# Side-chain changes in a nanobody against peptidoglycan peptidase

The target was a peptidoglycan peptidase from unclassified Flavobacteriales.

Target sequence: MIKLLFLHKSHKPYSFLWLFIIIACANFYCTKNNTLKFQNGDLLFQDLDSSPLCDAIEKVTNSIDDLNFSHVGIITLINKKEYVLEAFVNGVDTIPLKQFLKRSLNQDNEPKVIVGRLKEEFSSYIPKAIENGFELIGKEYDEEFKINNDKFYCSELIYEIFLNSNNNSLFELQPMTYKHDDKIIDIWVEYFNKLGIPVPESEPGINPGGISLSNKINIIHKFY

Starting nanobody, numbered sequentially along the chain: AVQLQASGGGFVQPGGSLRLSCAASGFTFSRYNMGWFRQAPGKEREFVSAISLKGGSTYYADSVKGRFTISRDNSKNTVYLQMNSLRAEDTATYYCAAVFGSYFEIEYVPYWGQGTQVTVSS

Here is the predicted structure of the unmutated complex.
Amino acid sequence: MIKLLFLHKSHKPYSFLWLFIIIACANFYCTKNNTLKFQNGDLLFQDLDSSPLCDAIEKVTNSIDDLNFSHVGIITLINKKEYVLEAFVNGVDTIPLKQFLKRSLNQDNEPKVIVGRLKEEFSSYIPKAIENGFELIGKEYDEEFKINNDKFYCSELIYEIFLNSNNNSLFELQPMTYKHDDKIIDIWVEYFNKLGIPVPESEPGINPGGISLSNKINIIHKFY
Amino acid sequence: AVQLQASGGGFVQPGGSLRLSCAASGFTFSRYNMGWFRQAPGKEREFVSAISLKGGSTYYADSVKGRFTISRDNSKNTVYLQMNSLRAEDTATYYCAAVFGSYFEIEYVPYWGQGTQVTVSS
Repeated sequence: MIKLLFLHKSHKPYSFLWLFIIIACANFYCTKNNTLKFQNGDLLFQDLDSSPLCDAIEKVTNSIDDLNFSHVGIITLINKKEYVLEAFVNGVDTIPLKQFLKRSLNQDNEPKVIVGRLKEEFSSYIPKAIENGFELIGKEYDEEFKINNDKFYCSELIYEIFLNSNNNSLFELQPMTYKHDDKIIDIWVEYFNKLGIPVPESEPGINPGGISLSNKINIIHKFY
Repeated sequence: AVQLQASGGGFVQPGGSLRLSCAASGFTFSRYNMGWFRQAPGKEREFVSAISLKGGSTYYADSVKGRFTISRDNSKNTVYLQMNSLRAEDTATYYCAAVFGSYFEIEYVPYWGQGTQVTVSS
């Protein structure tokens, strides 16, 4: 009678091995996935749903990947910290990047932001643009959407800071439209009526969606 | 190089007053809001007061409101903190800082001063 010895190997070590693998993977993922480095001059295109006006901007603007942008800001690095220079409701100022990203989230808590970076051949314009932007801090928000009135709306700021000595910008003005399906959207009619001016249909301007389509930028990151 | 040199700290009895000054250099002072923060031993640094780049808006922590007054002189690149009715709990190192908007969390501060000690004896 030969007794077969069963090797009894019940493995609690697999619990520890799986735990070490999970911890190592988590550490590795955190290190690897924290690799987006913002640079001076990065453009942040934002779907900012703060009012019916933001929705109306999005309705009349074409954008990259058929996304809807109502806002744009520009990255500035100050003492190795990340800030966004923008023209927003309180005028031209800077906001911490984390605060900029947090103010408009989708249903999955992802920032509604797409990041554009100037192509290398245009990167030399960035230092002067950032200097120009700082000179404009404290200017009022341009509620009339009128070029050359010493007030700035979001995309007008981007246009302005990239002006050269010949009064040419890296980004071009276009005739603006407030129409959808060949009709001025009612929100825009109400908006300009409250300001006491006619809707400035076909006047020169610039919008965030139009900048997002520029052949001078690459899209380098999508938060959503 | 950015420098924020705080001065005017010292030893004072409860109910007394001190005036802090912070001289700034190495950046365009008139383009920054300026603030004061403090750190007591064993505590985290906390917001005290801030003033807008043109001086039109002032902000105060609730613990100092009505006792402290912030001001600035852009021609001298200097921010001030007048501290009245001082209490033992005001004992801390006081730091001036450049700040943006109304974002006074420590992680958002681009430039810090070296600080000046304020000691209020009980």

All structures and binding effects described here were computed, and none were measured.

## CDR3 and the target's strands

Following p.Phe100Ile, in the binder's CDR3 loop, the complex was predicted to be far more stable than with the starting design. Phe100 had rested against target Ile78, Tyr83, Thr94 and Phe134. Isoleucine kept Tyr83 and Thr94 but exchanged the others for Ile95 and Pro96, which continue the strand carrying Thr94. Its compact, β-branched side chain probably fitted this strand better than a flat ring did. The variant became the running best.

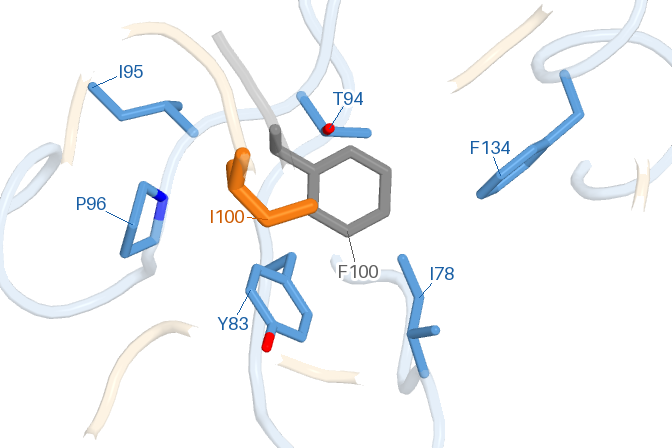
The p.Phe100Ile change, with the old side chain in gray, the new one in orange, and target Ile78, Tyr83, Thr94, Ile95, Pro96 and Phe134 in blue. Each close-up shows one of several predicted models, with close polar atoms joined by dashes; the text goes by what most predictions agree on, which may be fewer bonds.

As a variant of the running best, p.Pro110Val was predicted to be a much weaker binder. Pro110, late in CDR3, had touched target Ile78 and Tyr83 and made a backbone hydrogen bond to Asn79. The valine variant could not be placed reliably on the target, so its contacts were unknown. Proline restricts the backbone and may have held this stretch in a shape suited to binding. It was retained.

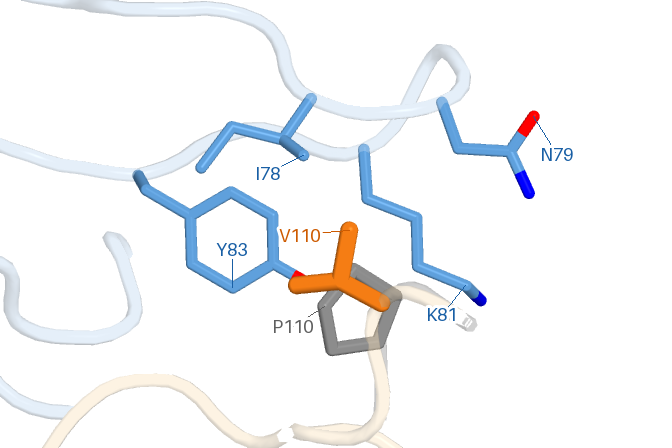
The p.Pro110Val variant laid onto the earlier design's pose, beside target Ile78, Asn79, Lys81 and Tyr83.

The p.Tyr103Asn change was expected to leave the nanobody far less able to bind. Tyr103 of CDR3 had lain across target Ile95, Pro96 and Gln99, where a strand gives way to a helix. No dependable pose emerged with asparagine, but a short, polar side chain would plausibly cover this largely nonpolar patch poorly. The change was dropped.

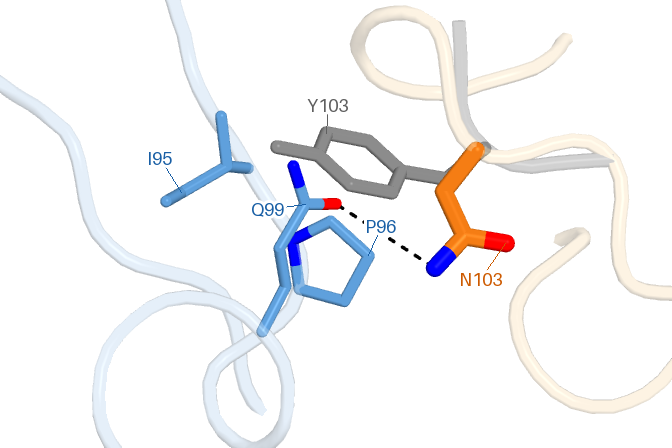
The p.Tyr103Asn change, shown with target Ile95, Pro96 and Gln99.

Modelled binding after p.Tyr103Ala was much weaker than for the running best. The arrangement of the complex was again uncertain. A lone methyl group presumably could not replace the broad surface that tyrosine had offered target Ile95, Pro96 and Gln99, and Tyr103 stayed.

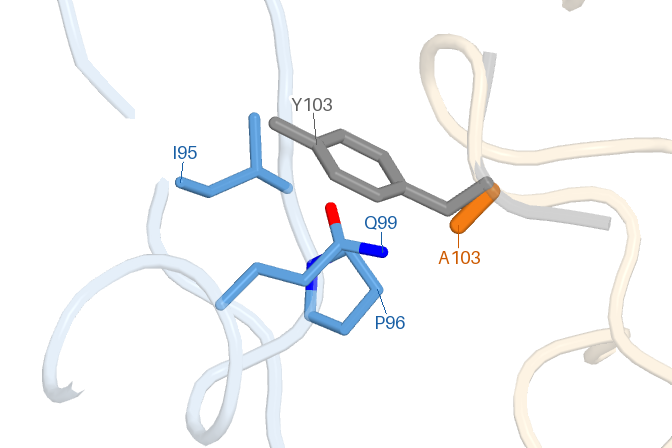
Target Ile95, Pro96 and Gln99 at the site of p.Tyr103Ala.

With p.Gly101Tyr in place, computed binding was far weaker than for the running best. Gly101 of CDR3 had only grazed target Asp93 and Thr94, and the variant gave no trustworthy pose for comparison. Glycine can adopt backbone angles that other residues resist, so it may have served the loop's shape while contributing little contact. It was kept.

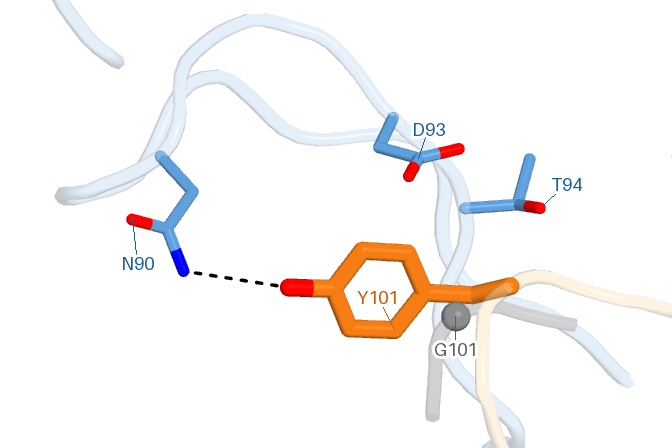
The p.Gly101Tyr change, shown with target Asn90, Asp93 and Thr94.

Following p.Tyr103Met, the complex was predicted to be much less stable. With its geometry unresolved, it was unclear whether methionine reached tyrosine's partners, target Ile95, Pro96 and Gln99. Methionine is long and nonpolar but flexible, so the result suggested that hydrophobicity alone was insufficient here. The running best was unchanged.

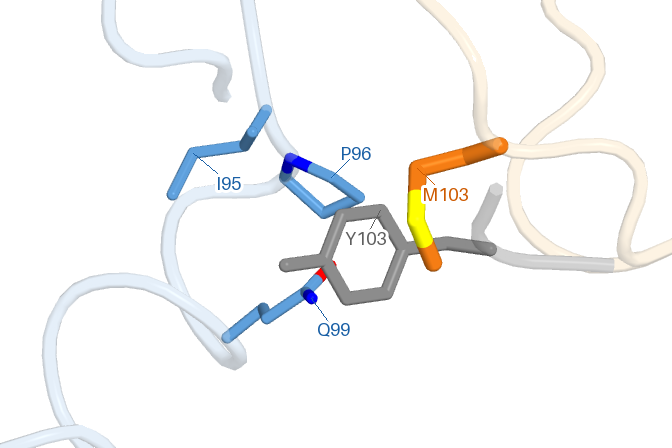
The p.Tyr103Met change beside target Ile95, Pro96 and Gln99.

## The surface around target Ile78 and Tyr83

The p.Tyr111Trp variant was computed to be a stronger binder than the running best. At this position, at the end of CDR3, both rings lay against target Ile78 and the adjoining loop residue Asn79. The larger indole may have covered them more fully, although the unchanged partners did not themselves explain the gain. Elsewhere, binder Arg31 lost a hydrogen bond to the backbone of target Ile137. Trp111 was carried forward with Ile100.

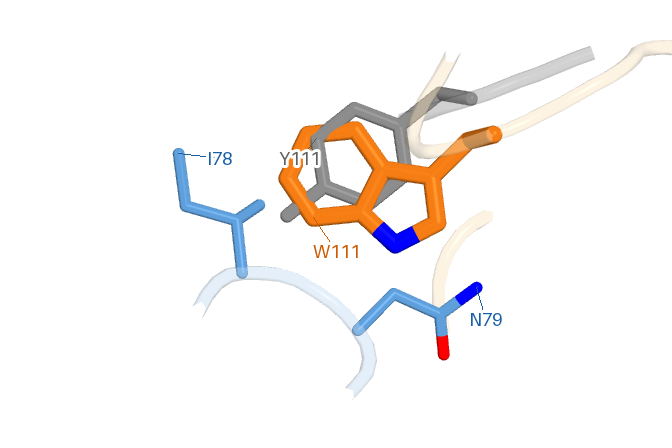
The p.Tyr111Trp change, shown with target Ile78 and Asn79.

The p.Ile100Leu change was expected to leave the nanobody less able to bind. Leucine still met target Tyr83 and Thr94 and picked up Ile78, but it lost Ile95 and Pro96. The salt bridge from binder Glu107 to target Lys98 also disappeared. Both leucine and phenylalanine had missed Ile95 and Pro96, supporting the inference that branching close to the backbone suited this site. Ile100 remained.

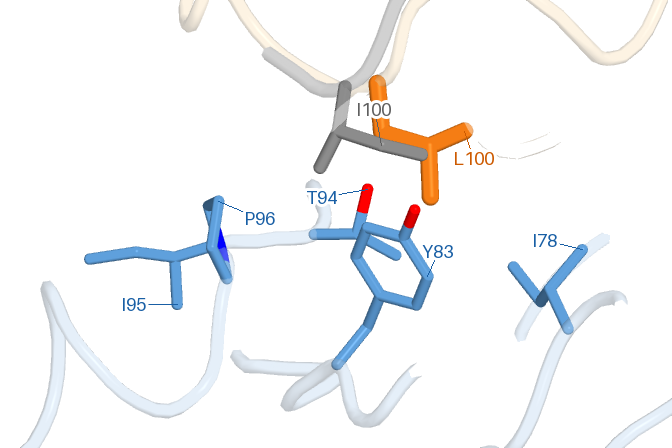
The p.Ile100Leu change among target Ile78, Tyr83, Thr94, Ile95 and Pro96.

Predicted binding after p.Tyr108Asn, also in CDR3, was weaker. Tyr108 had made a backbone hydrogen bond to target Tyr83, leaned on Pro96 and Gln99, and hydrogen-bonded to Gln99. Asparagine preserved the backbone bond and the Pro96 contact but was apparently too short to reach Gln99. The salt bridge between binder Glu107 and target Lys98 was lost here too. The change was set aside.

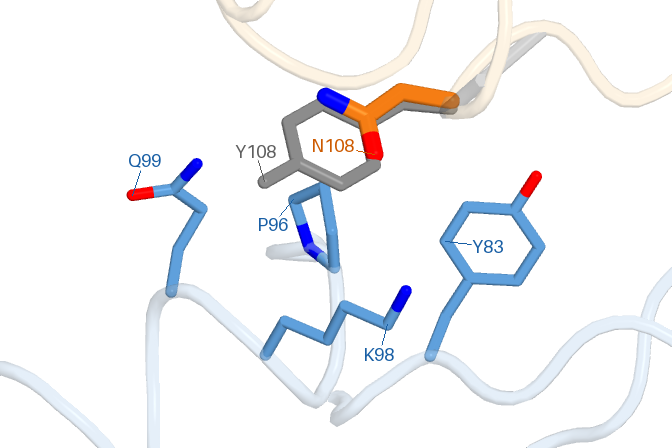
The p.Tyr108Asn change, shown with target Tyr83, Pro96, Lys98 and Gln99.

## CDR1 and the helix bearing target Glu135

With p.Arg31Tyr in place in CDR1, modelled binding was stronger than for the running best. Arg31 had formed a salt bridge with target Glu135 in the starting design, but in the running best it merely rested against Phe134 and Glu135. Tyrosine kept that packing and added a hydrogen bond to Glu135, while binder Tyr32 gained contact with target Ile78. A ring bearing a hydroxyl probably suited this pairing of aromatic and acidic target residues. Tyr31 joined Ile100 and Trp111 in the running best.

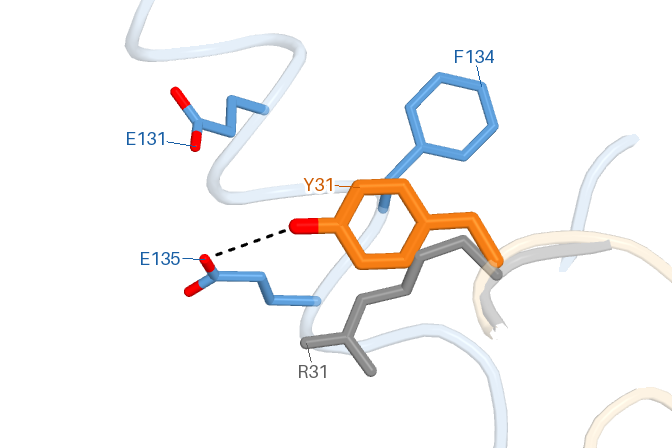
The p.Arg31Tyr change near target Glu131, Phe134 and Glu135, with the old binder laid onto the new pose.

## CDR3 along target Asp93 to Gln99

Following p.Gly101His, the complex was computed to be far less stable. Where glycine had only brushed target Asp93 and Thr94, histidine pressed against Asp93 and hydrogen-bonded to it. These added contacts did not account for the loss, which may instead have reflected strain or crowding in the loop. Gly101 was retained.

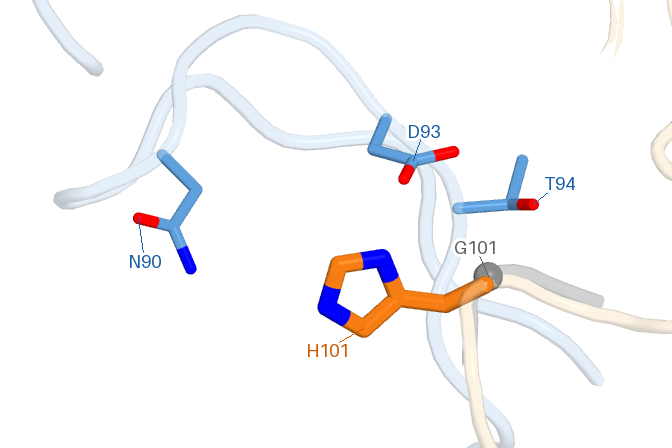
The p.Gly101His change beside target Asn90, Asp93 and Thr94.

As a variant of the running best, p.Tyr103Ile was predicted to be a much weaker binder. Isoleucine touched target Pro96 but gave up Ile95 and Gln99. The compact shape that had suited position 100 seemed unable to span this patch as the tyrosine ring did, and the change was not kept.

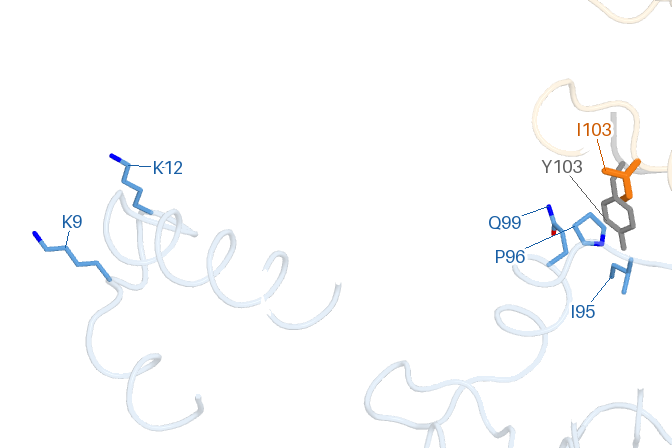
The p.Tyr103Ile change, shown with target Lys9, Lys12, Ile95, Pro96 and Gln99.

The p.Tyr108Leu change was expected to leave the nanobody far less able to bind. Like asparagine, leucine kept the backbone bond to target Tyr83 and the contact with Pro96 while losing Gln99. The binder also shifted on the target: its Tyr31 lost the hydrogen bond to target Glu135, and its Glu107 and Val109 lost their backbone bonds to target Lys81. This wider disruption may explain why the penalty was so large. Tyr108 stayed.

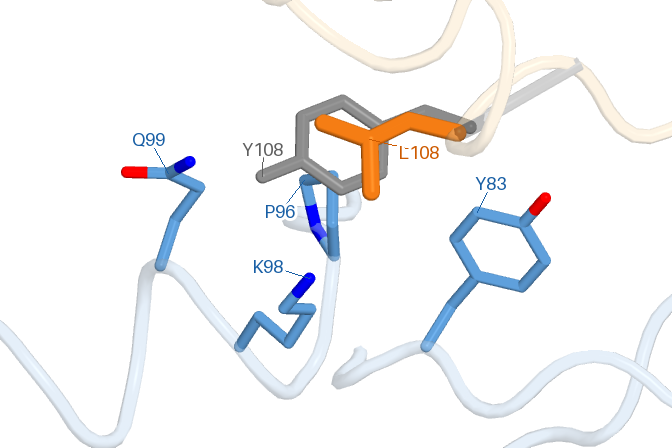
Target Tyr83, Pro96, Lys98 and Gln99 around p.Tyr108Leu.

Computed binding after p.Gly101Pro was much weaker. Proline leaned on target Asp93, but glycine's faint contact with Thr94 was gone, as were the backbone hydrogen bonds from binder Glu107 and Val109 to target Lys81. Replacing the flexible glycine had probably distorted CDR3 well beyond the changed position. The running best stood.

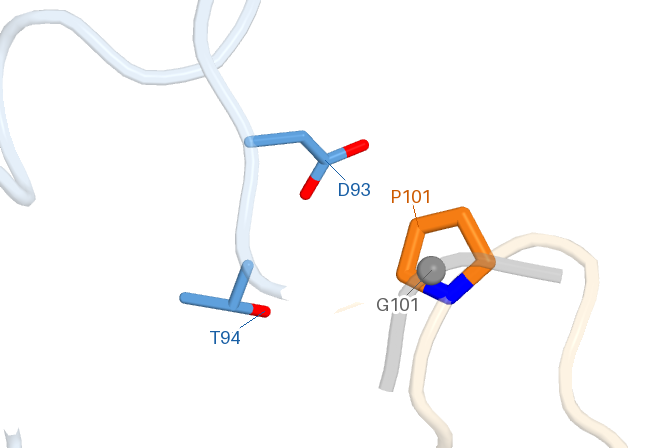
The p.Gly101Pro change, shown with target Asp93 and Thr94.

## The interface as a whole

The best design overall was p.Arg31Tyr/p.Phe100Ile/p.Tyr111Trp. Its interface was modelled with confidence, and it was predicted to bind far better than the starting nanobody.

Final sequence: AVQLQASGGGFVQPGGSLRLSCAASGFTFSYYNMGWFRQAPGKEREFVSAISLKGGSTYYADSVKGRFTISRDNSKNTVYLQMNSLRAEDTATYYCAAVIGSYFEIEYVPWWGQGTQVTVSS

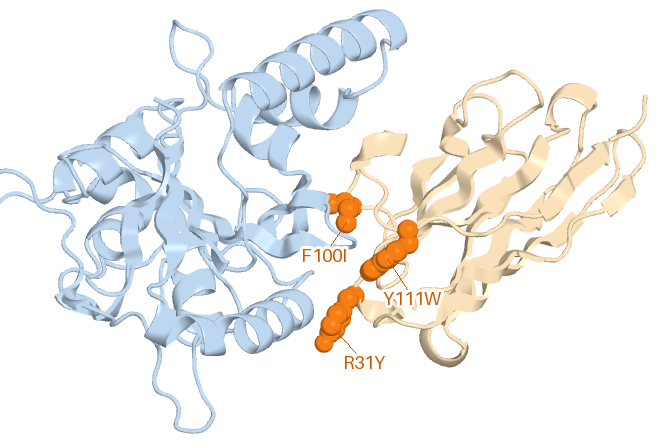
The whole final complex, with the target in pale blue, the binder in pale orange and the side chains of p.Arg31Tyr/p.Phe100Ile/p.Tyr111Trp as orange spheres.

The predictions favored an interface carried mainly by CDR3. Binder position 100 did best with β-branched isoleucine against target Tyr83 and the strand from Thr94 to Pro96. Tyrosines were preferred at 103 and 108, where they reached both Pro96 and Gln99 of the target. Glycine at 101 and proline at 110 probably supported the shape of the loop, which made backbone hydrogen bonds with target Asn79, Lys81 and Tyr83. Aromatic residues were also favored at two further sites: tryptophan at 111, over target Ile78 and Asn79, and tyrosine at 31, against target Phe134 and Glu135.

The predictions argued against leucine or phenylalanine at binder position 100, smaller nonaromatic residues at 103 or 108, and valine at 110. They also disfavored every side chain tried at 101, even one that added a hydrogen bond to the target.